# Shaping a helical minibinder against a cellobiose-specific IIB component

The surface this binder covers runs from a loop near the target's N-terminus and the helix that follows it, past a proline-glutamine loop, to a short helix and an arginine-bearing loop later in the chain. The target is the cellobiose-specific IIB component of a phosphotransferase system (PTS) from Bacillota, and the binder is an 86-residue helical miniprotein.

Target sequence: MKILLVCAAGMSTSLVAESMQDALSEAEKDWVISAEPSEQFHEVVSEYDVVLLGPQVRFKKDEFQEIAGVNIPVAVINTMDYGRCRGDHILQAAKELYKNKALGART

Starting binder: LVEQAESMISILRRLIATMRRIGDPYLELVLTELMEQVEMAKMAIIVENPSSPEEIREVSKVLRVYRRALRKLQRMAAESVRRHHQ

Modelled complex:
Amino acid sequence: MKILLVCAAGMSTSLVAESMQDALSEAEKDWVISAEPSEQFHEVVSEYDVVLLGPQVRFKKDEFQEIAGVNIPVAVINTMDYGRCRGDHILQAAKELYKNKALGART
Amino acid sequence: LVEQAESMISILRRLIATMRRIGDPYLELVLTELMEQVEMAKMAIIVENPSSPEEIREVSKVLRVYRRALRKLQRMAAESVRRHHQ
Repeated sequence: MKILLVCAAGMSTSLVAESMQDALSEAEKDWVISAEPSEQFHEVVSEYDVVLLGPQVRFKKDEFQEIAGVNIPVAVINTMDYGRCRGDHILQAAKELYKNKALGART
Repeated sequence: LVEQAESMISILRRLIATMRRIGDPYLELVLTELMEQVEMAKMAIIVENPSSPEEIREVSKVLRVYRRALRKLQRMAAESVRRHHQ
């Protein structure tokens, strides 16, 4: 799975990405977790399976979901998990987002 | 734990004001992002009140990550001040 984290400058999401990488299991070691500034979003989003937004850019959720299209779900990270850099909680949220999109797409 | 977060926020507010005054919008943005993340950490500590030794170690580790990022940005801010002073 390829996970994109987005914030305004990419600094705070890079810290979260490291914590999420540390939470990956042996089976998930080849997963990609990347942090990008919001300015780069439309150039890179097609490479990813899910997008997580830092709480500071939550106002862009609808815009980014439209750019990402129907096949790439976009969600905002929980503020307390983000502040405590809870990579395990945030990784689980990404898995649920991907799973729910896959269920919705199976018709 | 809260005191450590508050100390970093105080430093960050001062640096943000400096970057705004000298006109370095990129460092102003990055410092603001880190300050907001540390503010979220402070709020989570207050609300969740980590008290077990394991929880305290986990939060302390995260605050050390933020402090390391702050020290790097302090160096970048000092370099920016020198450029604008020239």

All structures here are computed, and every effect on binding is an estimate that no experiment has tested.

The binder's second helix lies across the site, with E33 at the target's C7–S12 segment, Q37 and M40 against target Y82, and E48 beside target R84 and R86. Its third helix adds V62, Y66 and L73. Mutations are always in the binder, and each variant is built on and compared with the incumbent, the best design so far.

## E36T

With E36T the modelled interface deteriorates. Binder E36 in helix 2 rests against target Q56, whereas the shorter threonine only grazes it. Binder M40 also loses Q56, although binder E33 picks up target M11. Threonine probably lacks the reach for this loop, and its β-branch is a poorer fit for a helix. The starting design remains the incumbent.

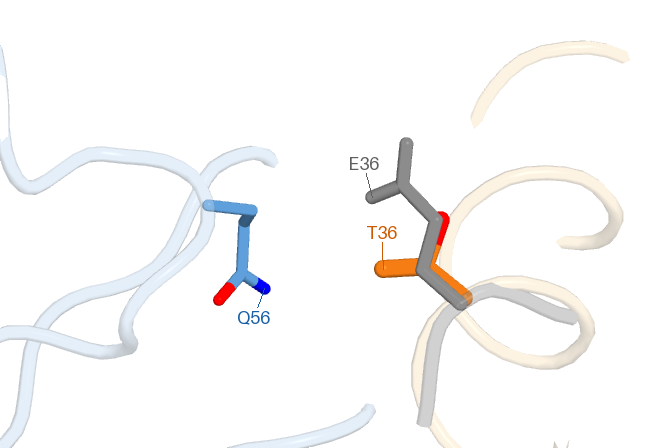
E36T beside target Q56, with the old side chain in gray, the new one in orange and target residues in blue. Only one of the repeated predictions is pictured each time, with dashes for its possible hydrogen bonds; some don't hold up in repeat predictions, and the text doesn't count them.

## Q37M/V38L/A69Q

The calculation favors Q37M/V38L/A69Q. Methionine at 37 keeps the contacts with target S12 and Y82 but gives up the glutamine's hydrogen bond to the Y82 backbone. In helix 3, Q69 reaches target M11, which alanine does not, and binder L34 now meets M11 too. Position 38 makes no consistent contact with either side chain.

Better nonpolar packing plausibly outweighs the lost hydrogen bond, but this variant cannot divide the credit among its mutations. All three are carried forward in the new incumbent.

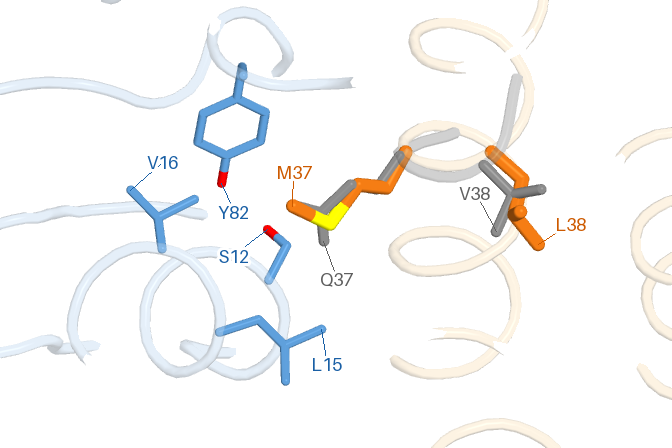
Q37M and V38L, shown with target S12, L15, V16 and Y82.

## V30I

V30I scores level with the incumbent. Either side chain at this helix 2 position lies against target M11, and in the variant binder Q69 loses its contact with that methionine. The extra carbon seems to fit without adding anything overall, so valine stays.

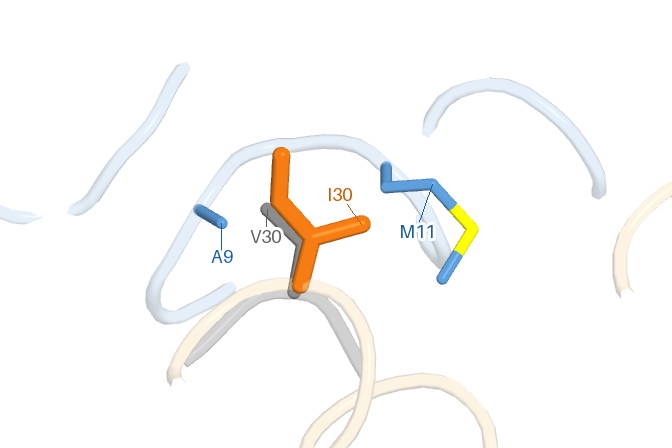
V30I near target A9 and M11.

## R82K

R82K makes no appreciable difference to the calculation. Binder position 82, near the end of helix 3, has no lasting contact with the target as arginine or lysine. An exchange that conserves charge outside the interface would be expected to do little, and it is not kept.

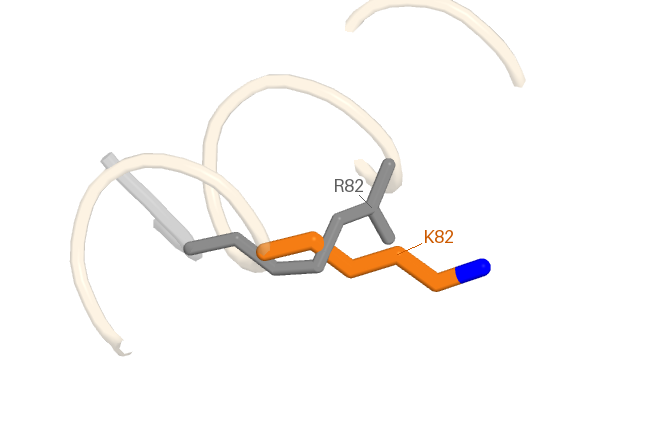
Binder R82K, with no target residue close enough to be drawn.

## E33V

E33V is strongly disfavored, and the binder can no longer be placed reliably on the target. In the incumbent, E33 sits against target C7, A9, M11 and S12 and hydrogen-bonds to the backbone of A8, A9, M11 and S12.

This looks like an anion-binding nest, in which backbone NH groups at a loop and the start of a helix converge on a negative charge. Valine is short and its side chain cannot accept hydrogen bonds, so the likely explanation is the loss of an anchor. E33 is retained.

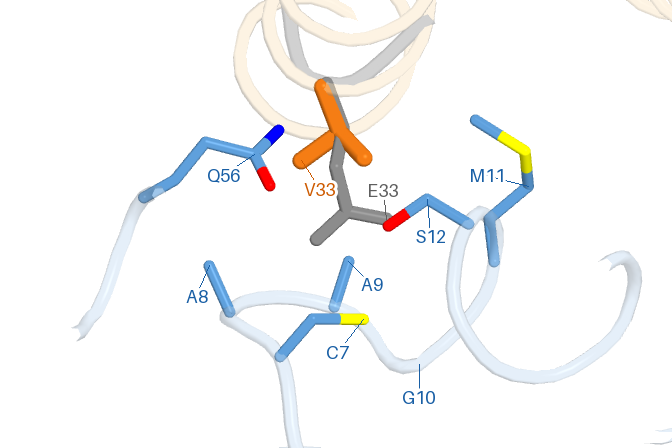
E33V laid onto the earlier design's pose, with target C7 through S12 and Q56.

## E48K/V59A/Y66H

The modelled interface deteriorates sharply with E48K/V59A/Y66H. Binder E48 forms salt bridges with target R84 and R86; lysine keeps the contact with target M80 but brings a positive charge close to R84. In helix 3, A59 loses the valine's glancing contact with R84, and H66 preserves the hydrogen bond to the target G83 backbone while losing target L15. Binder M37 also parts from target Y82.

Charge repulsion is an obvious suspect, though the lost packing may contribute as well. None of the mutations is kept.

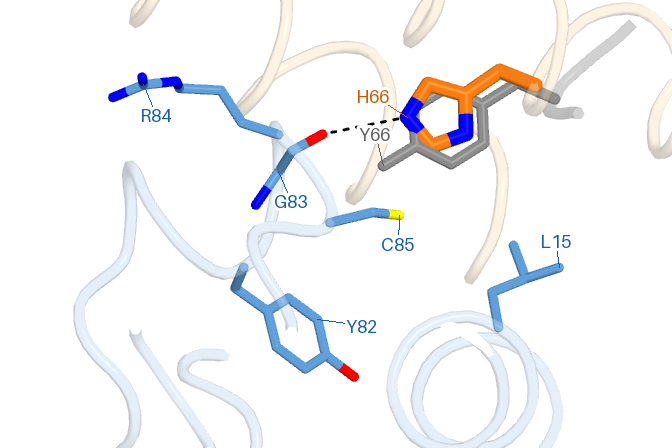
Y66H with target L15, Y82, G83, R84 and C85.

## L29I/V30T/E48K

L29I/V30T/E48K scores far below the incumbent. In helix 2, I29 keeps target A9 but loses the leucine's contact with A8. T30 still meets target M11, now with a more polar side chain, while binder Q69 loses it. K48 again replaces the salt bridges with a like charge beside target R84.

Two large setbacks now share E48K, which strengthens the case against lysine here without isolating its effect. The incumbent stands.

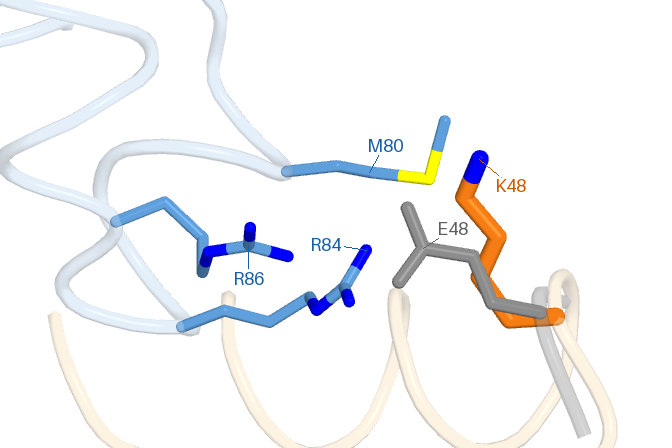
E48K with target M80, R84 and R86.

## A41Y

The calculation strongly disfavors A41Y and finds no dependable arrangement for the complex. Binder A41 sits directly against target G83. Alanine opposite glycine lets two helices approach closely, and there is probably no room between them for a tyrosine ring. Alanine stays.

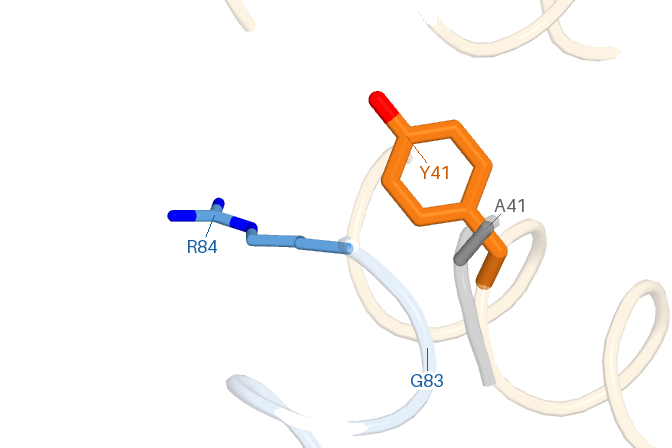
A41Y with target G83 and R84.

## M43L/E48I/V62I

M43L/E48I/V62I scores below the incumbent. L43 gains a contact with target M80. I48 touches target R84 but loses M80 and the salt bridges, while I62 keeps target C85 and loses R84. Elsewhere, binder E58 pairs with target R86, binder E36 and M40 lose target Q56, and binder Q69 loses target M11.

The setback is milder than in the E48K variants, perhaps because isoleucine brings no repulsion and E58 partly replaces the missing acid. The accompanying mutations differ, so that reading is tentative. Nothing is carried forward.

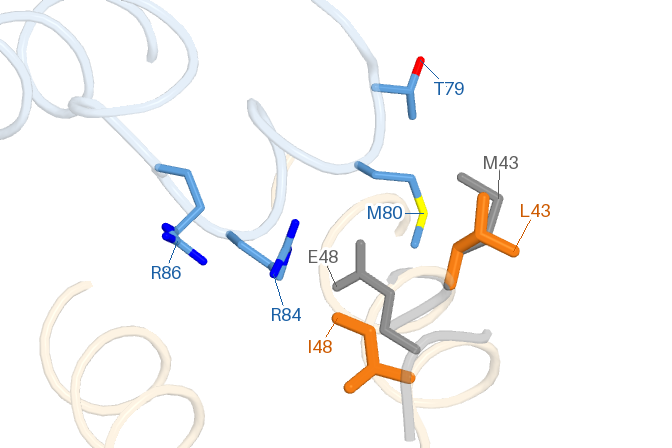
E48I and M43L with target T79, M80, R84 and R86.

## L34V/A44M/E48D

With L34V/A44M/E48D the modelled interface deteriorates severely, leaving the binder's position uncertain. In the incumbent, binder L34 touches target M11, A44 fits against target M80 and R84, and E48 reaches the target arginines.

Valine may fall short of M11, methionine may crowd the space that alanine occupies, and aspartate keeps the charge on a shorter arm. Any of these could be responsible, and all three are discarded.

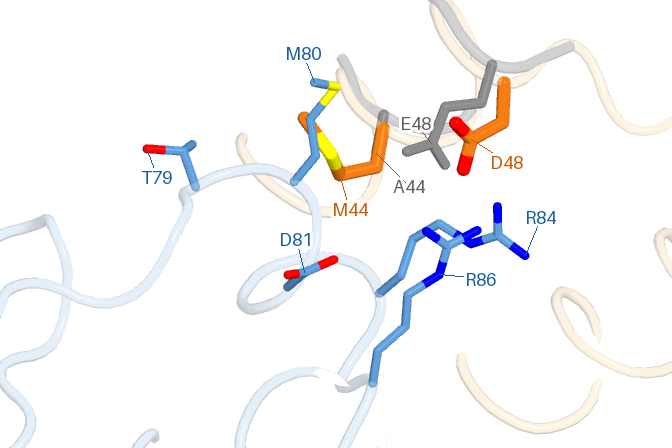
A44M and E48D laid onto the earlier design's pose, with target T79, M80, D81, R84 and R86.

## E33Q/M37L/A41V

E33Q/M37L/A41V also falls far below the incumbent, with no trustworthy placement of the binder. Glutamine resembles E33 in shape but lacks the charge suited to the target's backbone nest. Leucine puts a branched side chain where M37 meets target S12 and Y82, and valine adds bulk opposite target G83.

The result agrees with the single mutations at 33 and 41, but it cannot tell us whether any one of these gentler changes would be tolerated alone. The incumbent is unchanged.

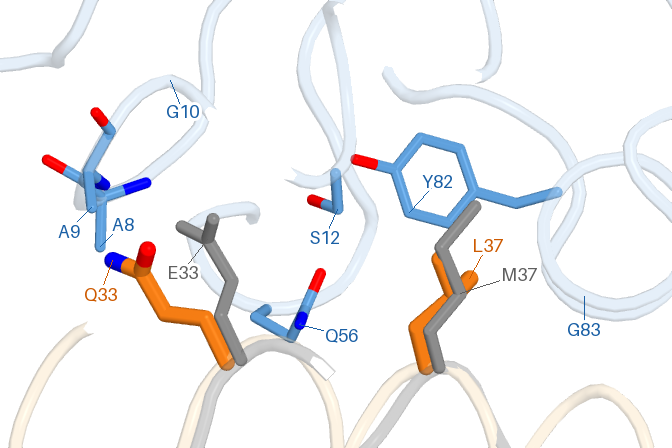
E33Q and M37L laid onto the earlier design's pose, with target A8, A9, G10, S12, Q56, Y82 and G83.

## L34F

L34F improves the modelled interface. Leucine at this helix 2 position touches only target M11, while phenylalanine spans M11 and L15. Binder Y66 also gains a contact with target C85.

These neighboring methionine and leucine side chains make a nonpolar patch on the target helix, and a broad aromatic ring appears to cover it more fully. The gain belongs to this one mutation, and the variant becomes the incumbent.

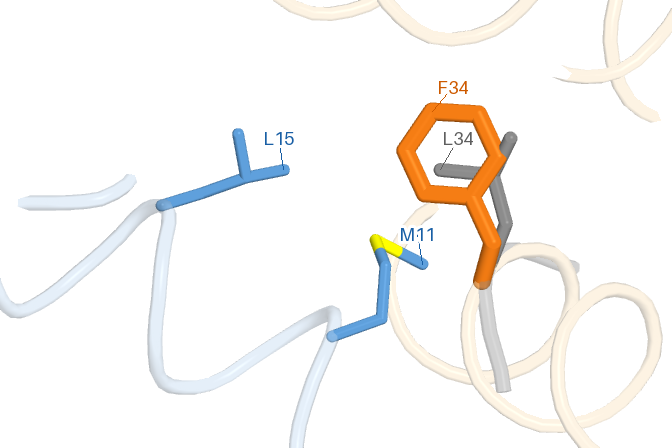
L34F with target M11 and L15.

## Y26R

Y26R leaves the calculated standing essentially unchanged. Binder Y26 in helix 2 has no regular partner on the target, whereas arginine forms a salt bridge with target E39. An ion pair at the rim may barely repay the cost of shedding water and ordering a flexible side chain. Tyrosine is retained.

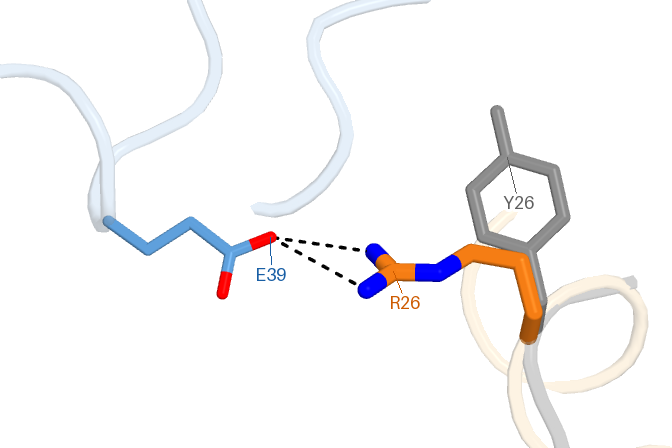
Y26R with target E39.

## R14E

R14E is neither favored nor disfavored. Binder position 14 is in helix 1, and neither side chain engages the target consistently. Even a charge reversal seems to matter little away from the interface, and the incumbent stays.

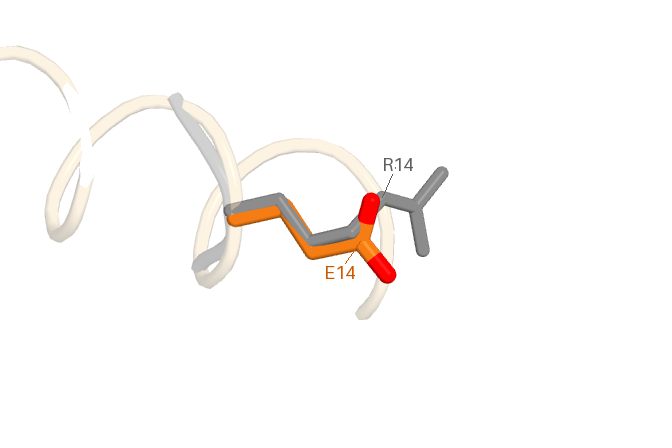
Binder R14E, with no target residue near enough to be shown.

## M37S

M37S scores far below the incumbent. Binder M37 now lies against target S12, L15 and Y82. Serine loses all of these and hydrogen-bonds to target Q56 instead. Binder F34 also loses target M11, though binder E33 gains a contact with target A8.

So small a side chain probably leaves the middle of the interface underfilled, and the new hydrogen bond does not compensate. Methionine stays.

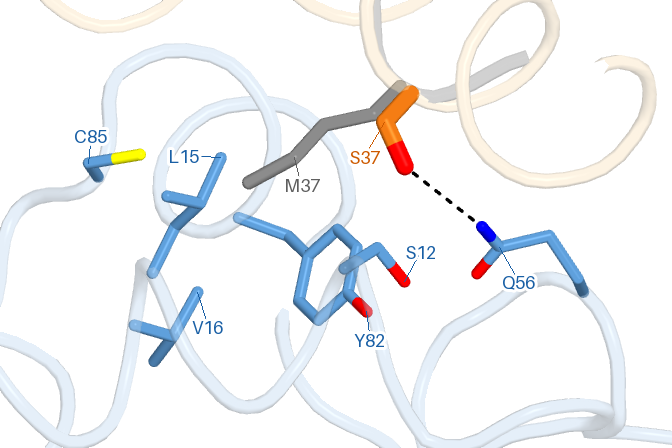
M37S with target S12, L15, V16, Q56, Y82 and C85.

## M37Q

M37Q, a return to the starting residue, is disfavored, though less heavily than serine. Glutamine keeps target S12 and Y82 and hydrogen-bonds to the S12 backbone, but it misses target L15. Binder F34 and Q69 both lose target M11, while binder E33 again gains target A8.

This isolates a preference for methionine over glutamine, at least with F34 present. The series suggests that length helps at 37 and nonpolar character helps further. The incumbent keeps M37.

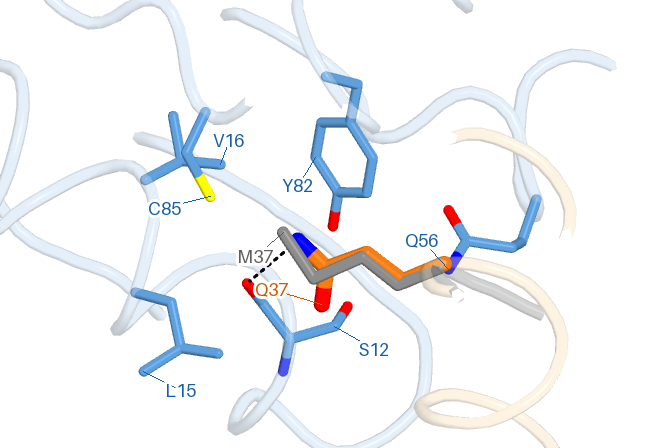
M37Q with target S12, L15, V16, Q56, Y82 and C85.

## L29W

The modelled interface deteriorates with L29W. Binder L29 touches target A9 in this incumbent, and tryptophan touches both A8 and A9. The contacts do not explain the decline, although the large ring may sit awkwardly against the loop that holds binder E33. Leucine is retained.

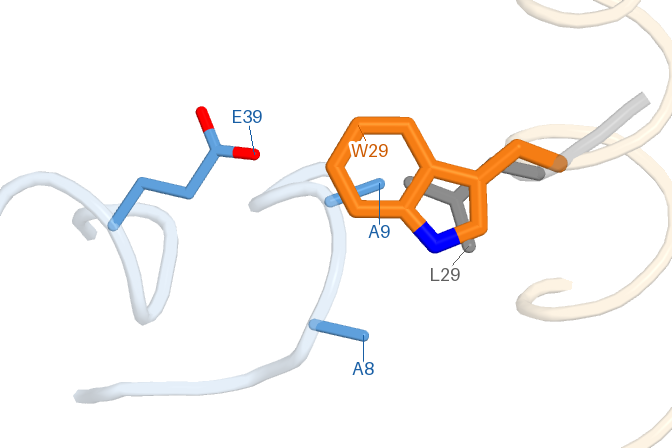
L29W with target A8, A9 and E39.

## The resulting design

The best design overall carries L34F/Q37M/V38L/A69Q. It scores far above the starting binder, and its interface is predicted with confidence.

Final binder: LVEQAESMISILRRLIATMRRIGDPYLELVLTEFMEMLEMAKMAIIVENPSSPEEIREVSKVLRVYRRQLRKLQRMAAESVRRHHQ

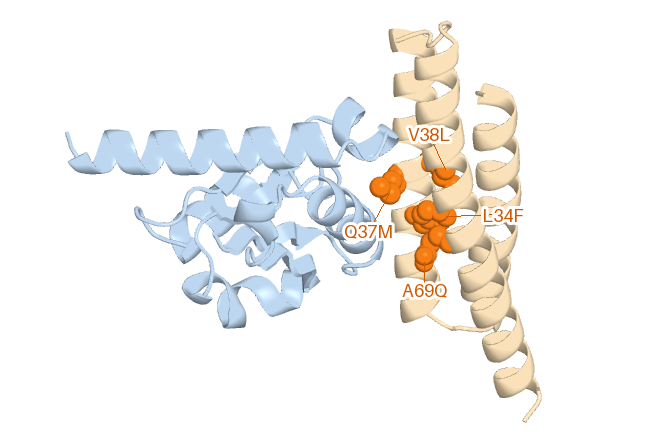
The whole final complex, with the target in pale blue, the binder in pale orange and the side chains that differ from the start as orange spheres.

## What this target wants from a binder

The predictions favor a helix with an acid at each end of its contact face: binder E33 in the target's C7–S12 backbone nest, and binder E48 beside target R84 and R86. Every variant replacing either one loses ground, although only position 33 is tested alone.

Between them, the models prefer phenylalanine at binder position 34 over target M11 and L15, methionine at 37 against target S12, L15 and Y82, and glutamate over threonine at 36 beside target Q56. Alanine suits binder position 41 opposite target G83 and, on weaker evidence, 44 against target M80 and R84. Binder M40 spans target P55, Q56, T79 and Y82 but is never varied. From helix 3, Y66 bonds to the target G83 backbone and Q69 meets target M11 and L15, though neither contribution is isolated.

The calculations argue against bulk at binder positions 29 and 41, small or polar side chains at 37, loss of the acid at 33 and, most likely, positive charge at 48. They show no benefit from the substitutions tried at binder positions 14, 26 and 82, even where a new salt bridge forms at the rim.